# Side-chain swaps in a nanobody against a Verrucomicrobiales TRAM domain-containing protein

The target, a TRAM domain-containing protein from Verrucomicrobiales (possibly a single domain of it): MMEIADRIETVAVIRRVLSPRTCHAVLPNGKEVFGTIGKRQPDFPLHEGASVRIRMHVADFSYGEMLEAA

The starting binder, a nanobody (VHH) of 122 residues: QVQLQESGGGLVQPGGSLRLSCAASGFTSSFKAMYWVRQAPGEGREWVSVIEIGDGDIYYADSVKGRFTIARDNVKNTLYLLMDSLKSDDTAVYYCAAVSPDYATRSFVTHWGQGTQVTVSS

Here is the predicted structure of the unmutated complex.
């Protein structure tokens, strides 16, 4: 079975909530990223200090899709 | 074009160590990242670790964090994966990969090595 090999998933910590679906979060390496819940995904609560699983393209680590609360 | 060649795989006991190498040749100056992906028997491919070209930021999958170390020698165009504290779940074919922009399609193209087998068995 083929999987997407140009994406990574990691846990980030929400630093600042910007809207119900967007935030700034911090990756384990200390990098800040812009996180967004995709339009087709169910919402989940965003809170400062909470952990989220985020998926990013290996070519651009400035933003990512938040997949679920971690 | 771009060629990636892995080496350093083998059979090792649980708790052991290995170092994988990936020699890159051809047009490597446009790489945005280089990374390792592994595929266990009967499983999909799983990312292992990424190093971003330029800033040098490094990313690890949760399953390898604290045990594996990625490094790159940009003079030799060689990517390394230092694997310590190996476990049976680490048994897989390990692939080196690099991603470049494809300006014709405004997208990215991934370059793949042929893989090197790592087997962790008691």
């Amino acid at each position: 079975m083929m999987e997407i090999a140009d994406r990574i998933e990691t846990v980030a910590v929400i630093r600042r909530v910007l809207s119900p679906r967007t935030c700034h979060a911090v990756l384990p390496n200390g990098k800040e990223v812009f996180g967004t819940i995709g339009k087709r995904q169910p919402d989940f609560p965003l809170h400062e200090g909470a952990s989220v699983r985020i998926r990013m393209h290996v070519a651009d680590f400035s933003y990512g899709e938040m997949l679920e609360a971690a | 074009q771009v060629q990636l060649q892995e080496s350093g795989g083998g059979l090792v006991q649980p708790g052991g160590s290995l170092r994988l190498s990936c020699a890159a040749s051809g047009f490597t100056s446009s790489f945005k990242a280089m990374y390792w992906v592994r595929q266990a028997p009967g499983e999909g491919r799983e990312w292992v670790s990424v190093i971003e070209i330029g800033d040098g930021d490094i990313y690890y999958a949760d399953s390898v964090k604290g045990r594996f170390t990625i490094a790159r020698d940009n003079v030799k165009n060689t990517l390394y994966l230092l694997m310590d504290s190996l476990k049976s779940d680490d048994t897989a074919v390990y692939y080196c990969a690099a991603v470049s922009p494809d300006y014709a399609t405004r997208s990215f193209v991934t370059h793949w090595g042929q893989g090197t087998q790592v087997t962790v068995s008691s």

The site under review drew on three stretches of the target. The N-terminal stretch, M2 to T10, ran from a loop into a strand and mixed hydrophobic residues (M2, I4, I8) with acidic ones (E3, D6, E9). A second stretch supplied L27, P28, N29 and K31. The third, M56 to F61, led from a strand into a loop bearing V58, A59, D60 and F61.

All structures and binding outcomes described here were computed, and none was measured. Residues are numbered sequentially along each chain, without an antibody numbering scheme. Each variant was built on the current lead and compared with it. The first lead was the starting nanobody, which could not be placed reliably on the target.

## 1. Y35H+I58M

The swaps Y35H+I58M, in CDR1 and CDR2, weakened predicted affinity for the target. One exchanged tyrosine for a smaller, more polar ring, and the other exchanged a branched side chain for a flexible one. Neither the variant nor the current lead had a dependable binding geometry, so contacts could not explain the loss, and the effects of the two swaps could not be separated. Both were dropped.

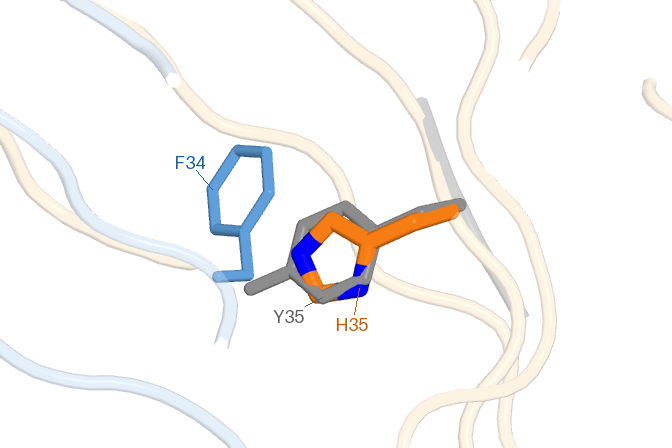
Y35H near target F34, with the old binder laid onto the new pose, the old side chain in gray, the new one in orange and the target in blue. In every panel, a dashed line is a polar contact in that particular model; some don't hold up in repeat predictions, and the text doesn't count them.

## 2. E52V

With the CDR2 swap E52V, predicted binding stayed put. The original glutamate had no contacts that could be assigned with confidence, whereas the valine rested against target F61. A small hydrophobic group is a reasonable partner for a phenyl ring, but this contact and the removal of a negative charge were apparently not enough to matter. The current lead kept E52.

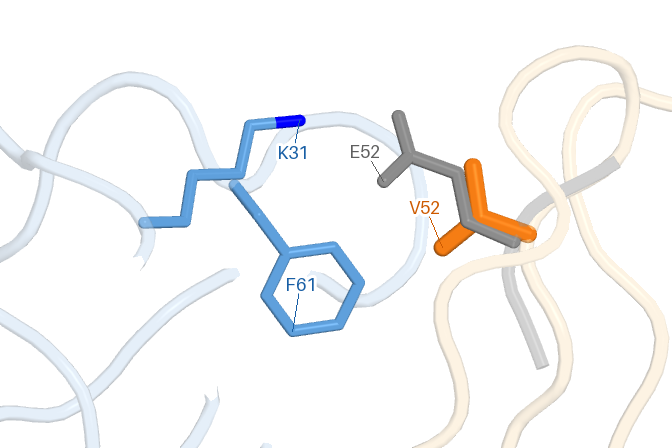
The binder's E52V swap with target K31 and F61.

## 3. D57T

Under D57T, also in CDR2, modelled binding was essentially unaffected. The threonine only grazed target N29 and K31, and the aspartate's position relative to the target in the current lead was uncertain. A short neutral side chain making such light contact probably had little to contribute. The swap was not carried forward.

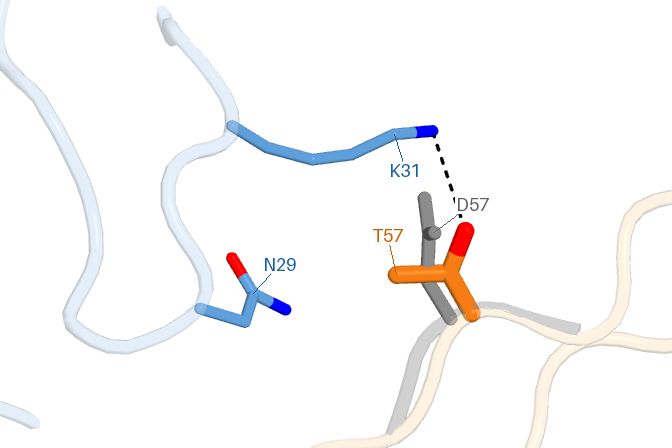
The binder's D57T swap with target N29 and K31.

## 4. E52Y

With E52Y in place, computed binding fell. The complex was poorly defined both before and after the swap, so no particular contact accounted for the result. Valine had removed the same charge without a penalty, which suggested that the size or shape of tyrosine was the difficulty at this CDR2 position. The starting nanobody remained the current lead.

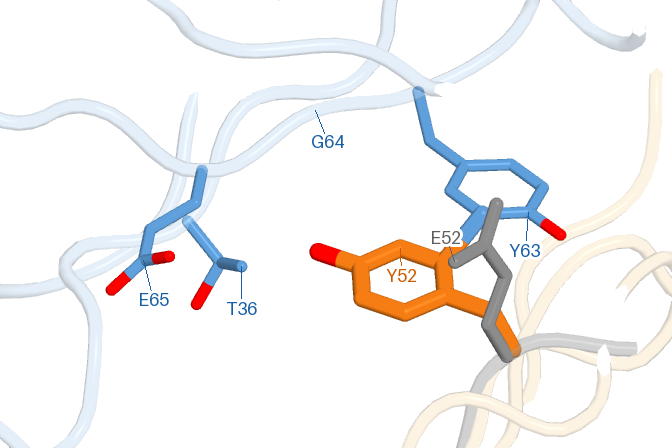
E52Y with target T36, Y63, G64 and E65, the old binder laid onto the new pose.

## 5. E52Q+T110K

With E52Q+T110K, the modelled association of binder and target improved. Where the current lead had offered no trustworthy contacts, both new side chains had defined partners. In CDR2, binder Q52 formed a hydrogen bond to the backbone of target V58 and lay against target F61. In CDR3, binder K110 made a salt bridge with target E3, hydrogen-bonded to the backbone of target I4, and leaned on target I4 and D6.

Glutamine has nearly the shape of glutamate but can donate a hydrogen bond to a backbone carbonyl, while lysine brings reach and a positive charge to an acidic stretch. Either could have helped, and neither was tried alone. The variant became the current lead with both swaps.

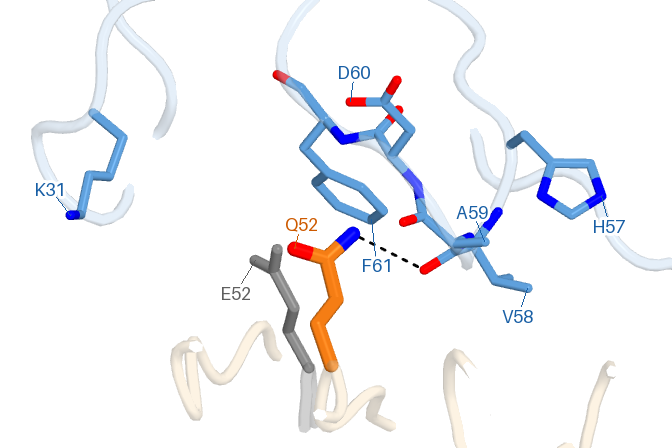
The binder's E52Q swap with target K31, H57, V58, A59, D60 and F61.

## 6. V50L

Compared with the current lead, V50L in CDR2 produced tighter predicted binding. Valine had touched only target V58, while leucine kept that contact and extended to target F61. Elsewhere, binder Q52 gained contact with target A59, and binder Y35 lost its packing against target A5. The likely benefit was that a longer nonpolar side chain covered more of the hydrophobic surface formed by target V58 and F61. L50 was carried forward.

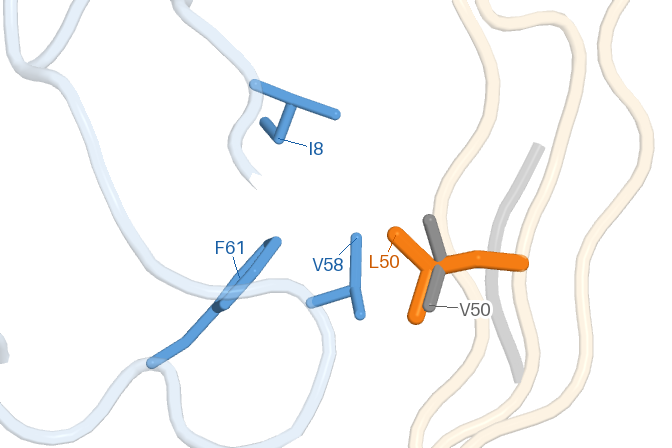
The binder's V50L swap with target I8, V58 and F61.

## 7. K32G

The CDR1 swap K32G weakened predicted affinity. Lysine and glycine alike made only glancing contact with target A59, so the contacts did not explain the decline. Glycine allows a backbone more freedom and may have loosened the loop, though that remained conjecture. The current lead kept K32.

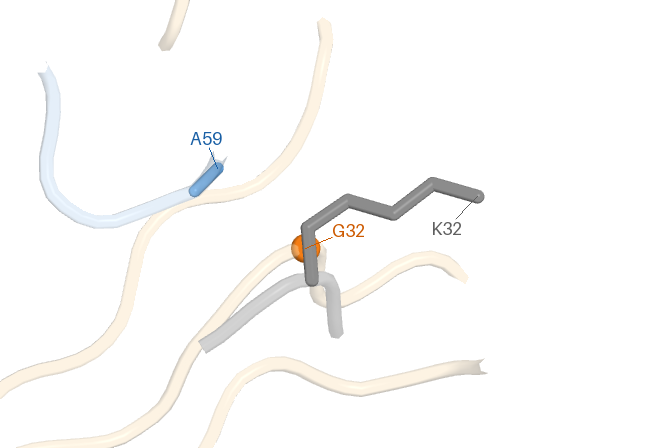
The binder's K32G swap with target A59.

## 8. Y59H

When Y59H was made in CDR2, expected binding stayed about where it was. The tyrosine had lain across target L27, N29, K31 and F61. The smaller histidine kept the contact with F61 and hydrogen-bonded to N29, but no longer reached L27 or K31. The backbone of binder I58 also gained a hydrogen bond to target N29, while binder Q52 lost its packing against target A59. The added polar contacts may have roughly offset the lost packing. The swap was not adopted.

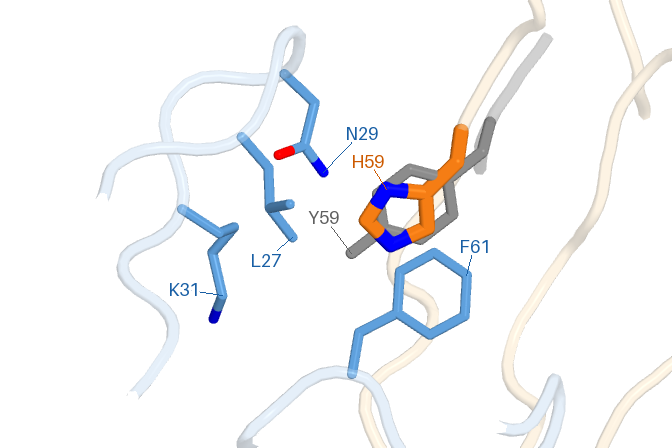
The binder's Y59H swap with target L27, N29, K31 and F61.

## 9. Y59L

Under Y59L, predicted binding to the target was better. Leucine retained the tyrosine's contacts with target N29 and F61, and traded target L27 and K31 for T10 and P28. Binder L50 now reached target I8, and the backbone of binder I58 hydrogen-bonded to target N29.

That backbone bond had also appeared with histidine, without a net gain, so it was unlikely to be the whole explanation. A compact aliphatic side chain may have let CDR2 settle closer while still offering a nonpolar surface to target P28 and F61. This variant became the current lead.

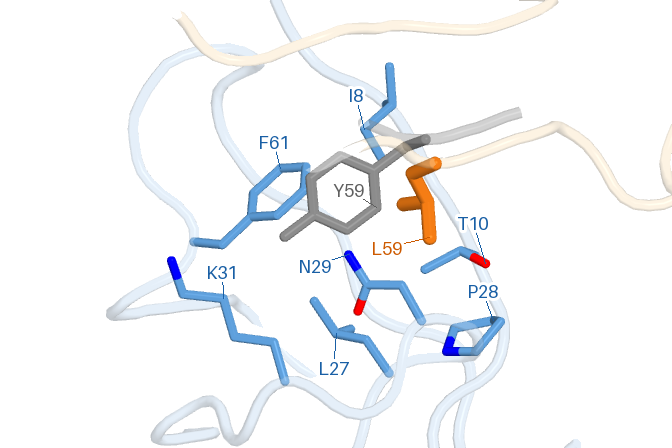
The binder's Y59L swap with target I8, T10, L27, P28, N29, K31 and F61.

## 10. I58T

With I58T in place, computed binding stayed level. This CDR2 residue bonded to target N29 through its backbone, and threonine preserved the bond. A main-chain interaction can survive a change of side chain, which probably explained why a polar residue could stand in for a hydrophobic one. The current lead retained I58.

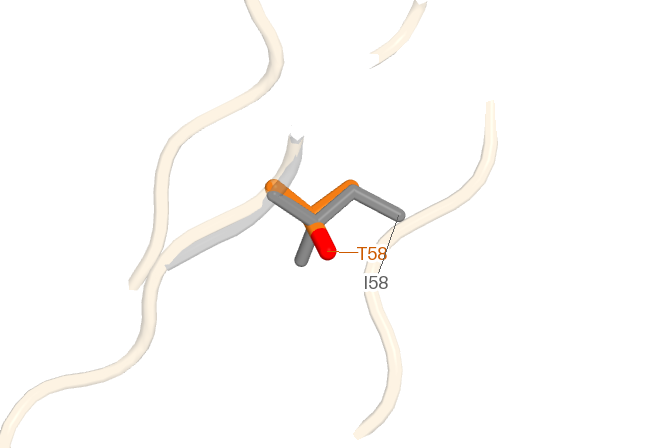
The binder's I58T swap, with no target residue close enough to be drawn.

## 11. L50I

With L50I, the predicted association with the target improved. Isoleucine met the same target residues as leucine: I8, V58 and F61. The new contacts arose elsewhere, as binder D57 came up against target F61 and the binder's framework residue K65 hydrogen-bonded to the backbone of target P28.

Leucine and isoleucine are isomers, so the gain pointed to shape more than size. Branching nearer the backbone may have seated this part of the nanobody a little differently and brought its neighbours into range. I50 was carried forward in the new lead.

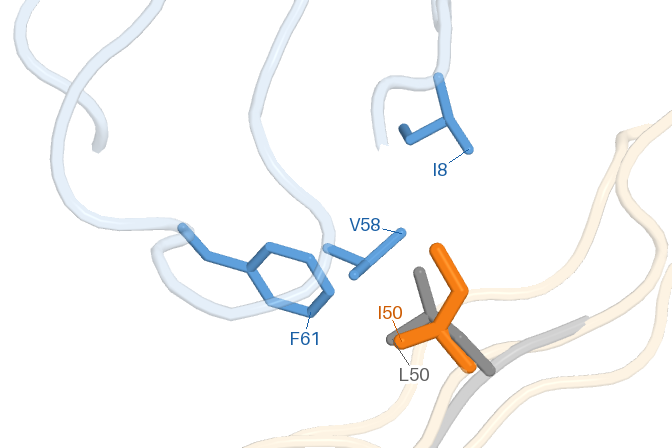
The binder's L50I swap with target I8, V58 and F61.

## 12. I50R+L59Q

Relative to the current lead, I50R+L59Q produced far looser predicted binding. Binder I50 had sat against target I8, V58 and F61, and binder L59 against target P28, N29 and F61. After these CDR2 swaps, the nanobody could no longer be positioned with confidence.

Burying a long, charged arginine among hydrophobic residues is usually costly, and glutamine put a polar amide where leucine had been. Either could have disrupted the packing around target F61, and their shares of the loss were unknown. Both were discarded.

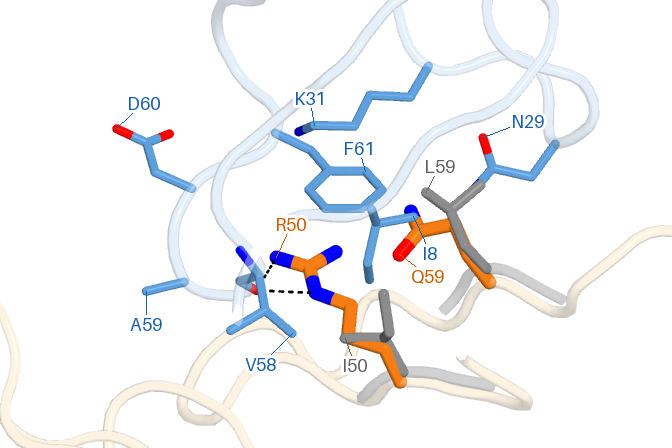
The binder's I50R+L59Q swaps with target I8, N29, K31, V58, A59, D60 and F61.

## 13. I50N+V99Y

The pair I50N+V99Y greatly weakened modelled affinity. In CDR2, N50 still touched target V58 and F61 and added a hydrogen bond to the V58 backbone, but it lost target I8. In CDR3, Y99 kept the valine's contacts with target H57 and V58, spread onto target D6 and A59, and hydrogen-bonded to H57.

Other parts of the interface gave way. Binder A33 lost contact with target V58, and binder W47 and Q52 lost their hydrogen bonds to the backbones of target E9 and A59, respectively. Asparagine may have been too polar for its surroundings, or the bulky tyrosine may have pushed the surfaces apart. New contacts at the swapped positions did not make for a better predicted interface, and neither swap was kept.

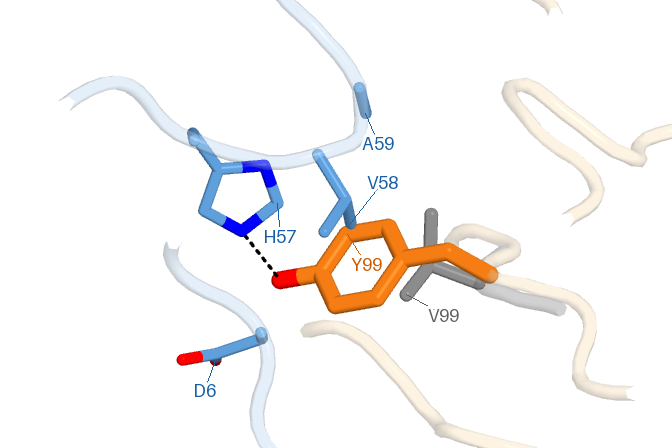
The binder's V99Y swap with target D6, H57, V58 and A59.

## 14. Y35M+A97I

On making Y35M+A97I, predicted binding went down sharply. In CDR1, Y35 had spanned target I4 and V58 while hydrogen-bonding to the backbone of target A5, and methionine retained only the V58 contact. In CDR3, position 97 merely brushed target I4 as either alanine or isoleucine. Binder K110 gained packing against target I4, but binder A33, Y95 and V99 lost theirs against target V58, I4 and H57, respectively.

Loss of the tyrosine's ring and hydroxyl was a plausible cause, since that residue had linked two stretches of the target. Crowding by the larger I97 could not be excluded. The current lead was unchanged.

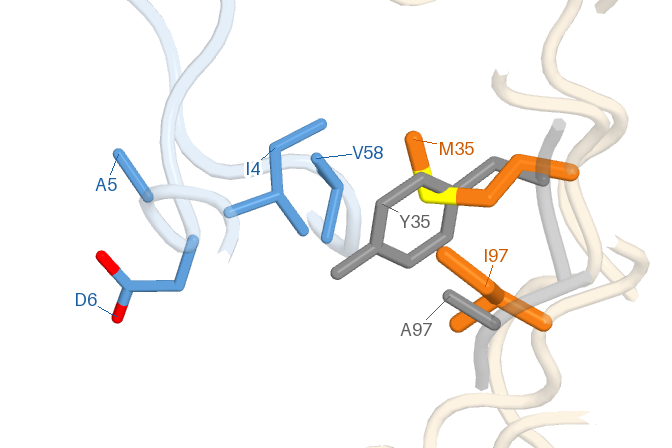
The binder's Y35M+A97I swaps with target I4, A5, D6 and V58.

## 15. A33L

Under the CDR1 swap A33L, computed binding was far worse. Alanine had fitted against target V58 and A59, whereas the leucine variant had no reliable placement on the target. Both side chains are nonpolar, so the likeliest reading was that the space accommodated a methyl group and not the bulk of leucine. The current lead kept A33.

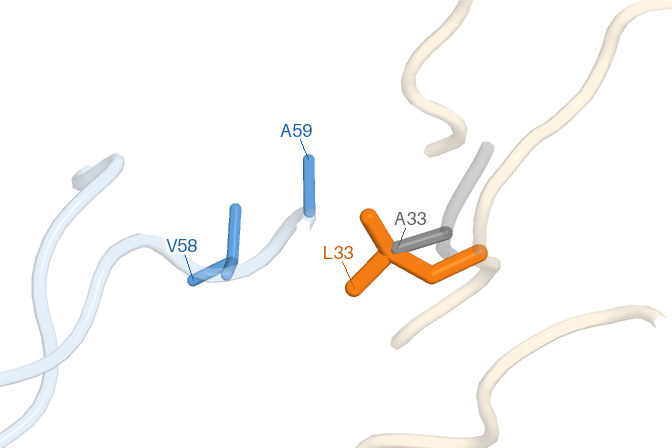
The binder's A33L swap with target V58 and A59.

## 16. L59S

With L59S in place, predicted binding fell steeply. Leucine had covered target P28, N29 and F61, and with serine the arrangement of the whole complex became uncertain. Tyrosine, histidine and leucine had all been large enough to reach target F61 from this CDR2 position. Serine was probably too short and too polar to replace that packing, and the swap was rejected.

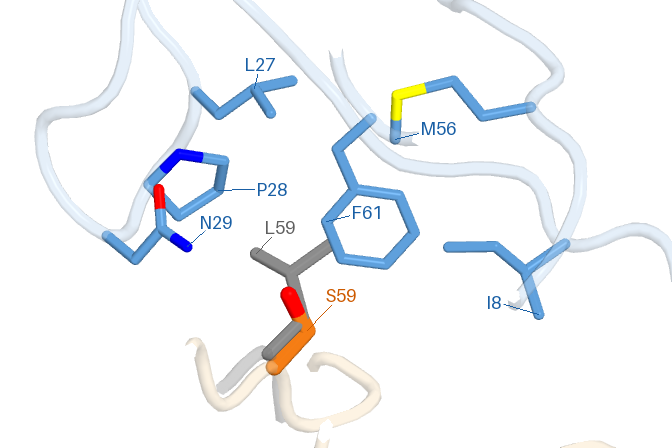
The binder's L59S swap with target I8, L27, P28, N29, M56 and F61.

## The resulting design and what the target favored

The best design overall was variant 11, which carried V50I+E52Q+Y59L+T110K relative to the start. It was predicted to bind far better than the starting nanobody, and its interface was modelled with confidence.

Its sequence: QVQLQESGGGLVQPGGSLRLSCAASGFTSSFKAMYWVRQAPGEGREWVSIIQIGDGDILYADSVKGRFTIARDNVKNTLYLLMDSLKSDDTAVYYCAAVSPDYATRSFVKHWGQGTQVTVSS

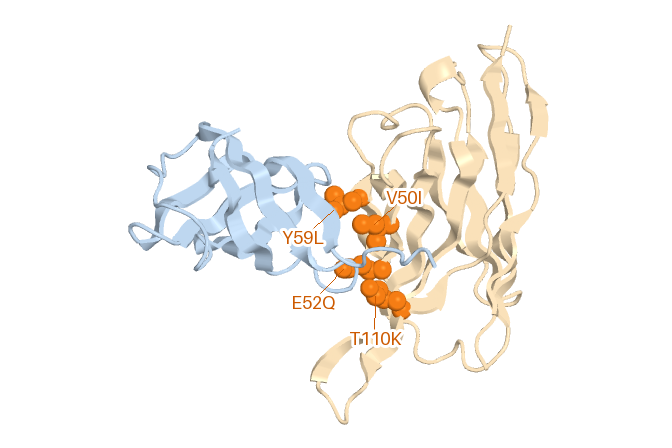
The whole final complex, with the target in pale blue, the binder in pale orange and the side chains that differ from the start as orange spheres.

The predictions favored a closely fitted hydrophobic centre over target I8, V58 and F61. At binder position 50, isoleucine did better than leucine, and leucine better than valine. At binder position 59, a medium-sized aliphatic side chain, leucine, suited target P28 and F61 better than either ring tried. Beside them, the preferred binder had a small A33 against target V58 and A59, an aromatic Y35 bridging target I4 and V58, and nonpolar V99 and F108 against target H57.

Around this centre, the predictions favored backbone hydrogen bonds and complementary charges. Binder Q52 offered a neutral amide to the backbone of target V58 and A59, and binder K110 a positive charge to target E3, although their benefit was seen only as a pair. Binder D57 formed a salt bridge with target K31. The binder's framework also took part, with V37, R45, Y95 and W112 gathered around target M2 to I4, W47 at target I8 and E9, and K65 at target P28, but none of these framework positions was varied.

The clearest things to avoid in the binder, by these predictions, were added bulk at position 33, a small polar residue at 59, glycine at 32 and tyrosine at 52. Charged or polar residues at 50, glutamine at 59, methionine at 35 and larger side chains at 97 or 99 also called for caution, though each was tried only alongside another swap.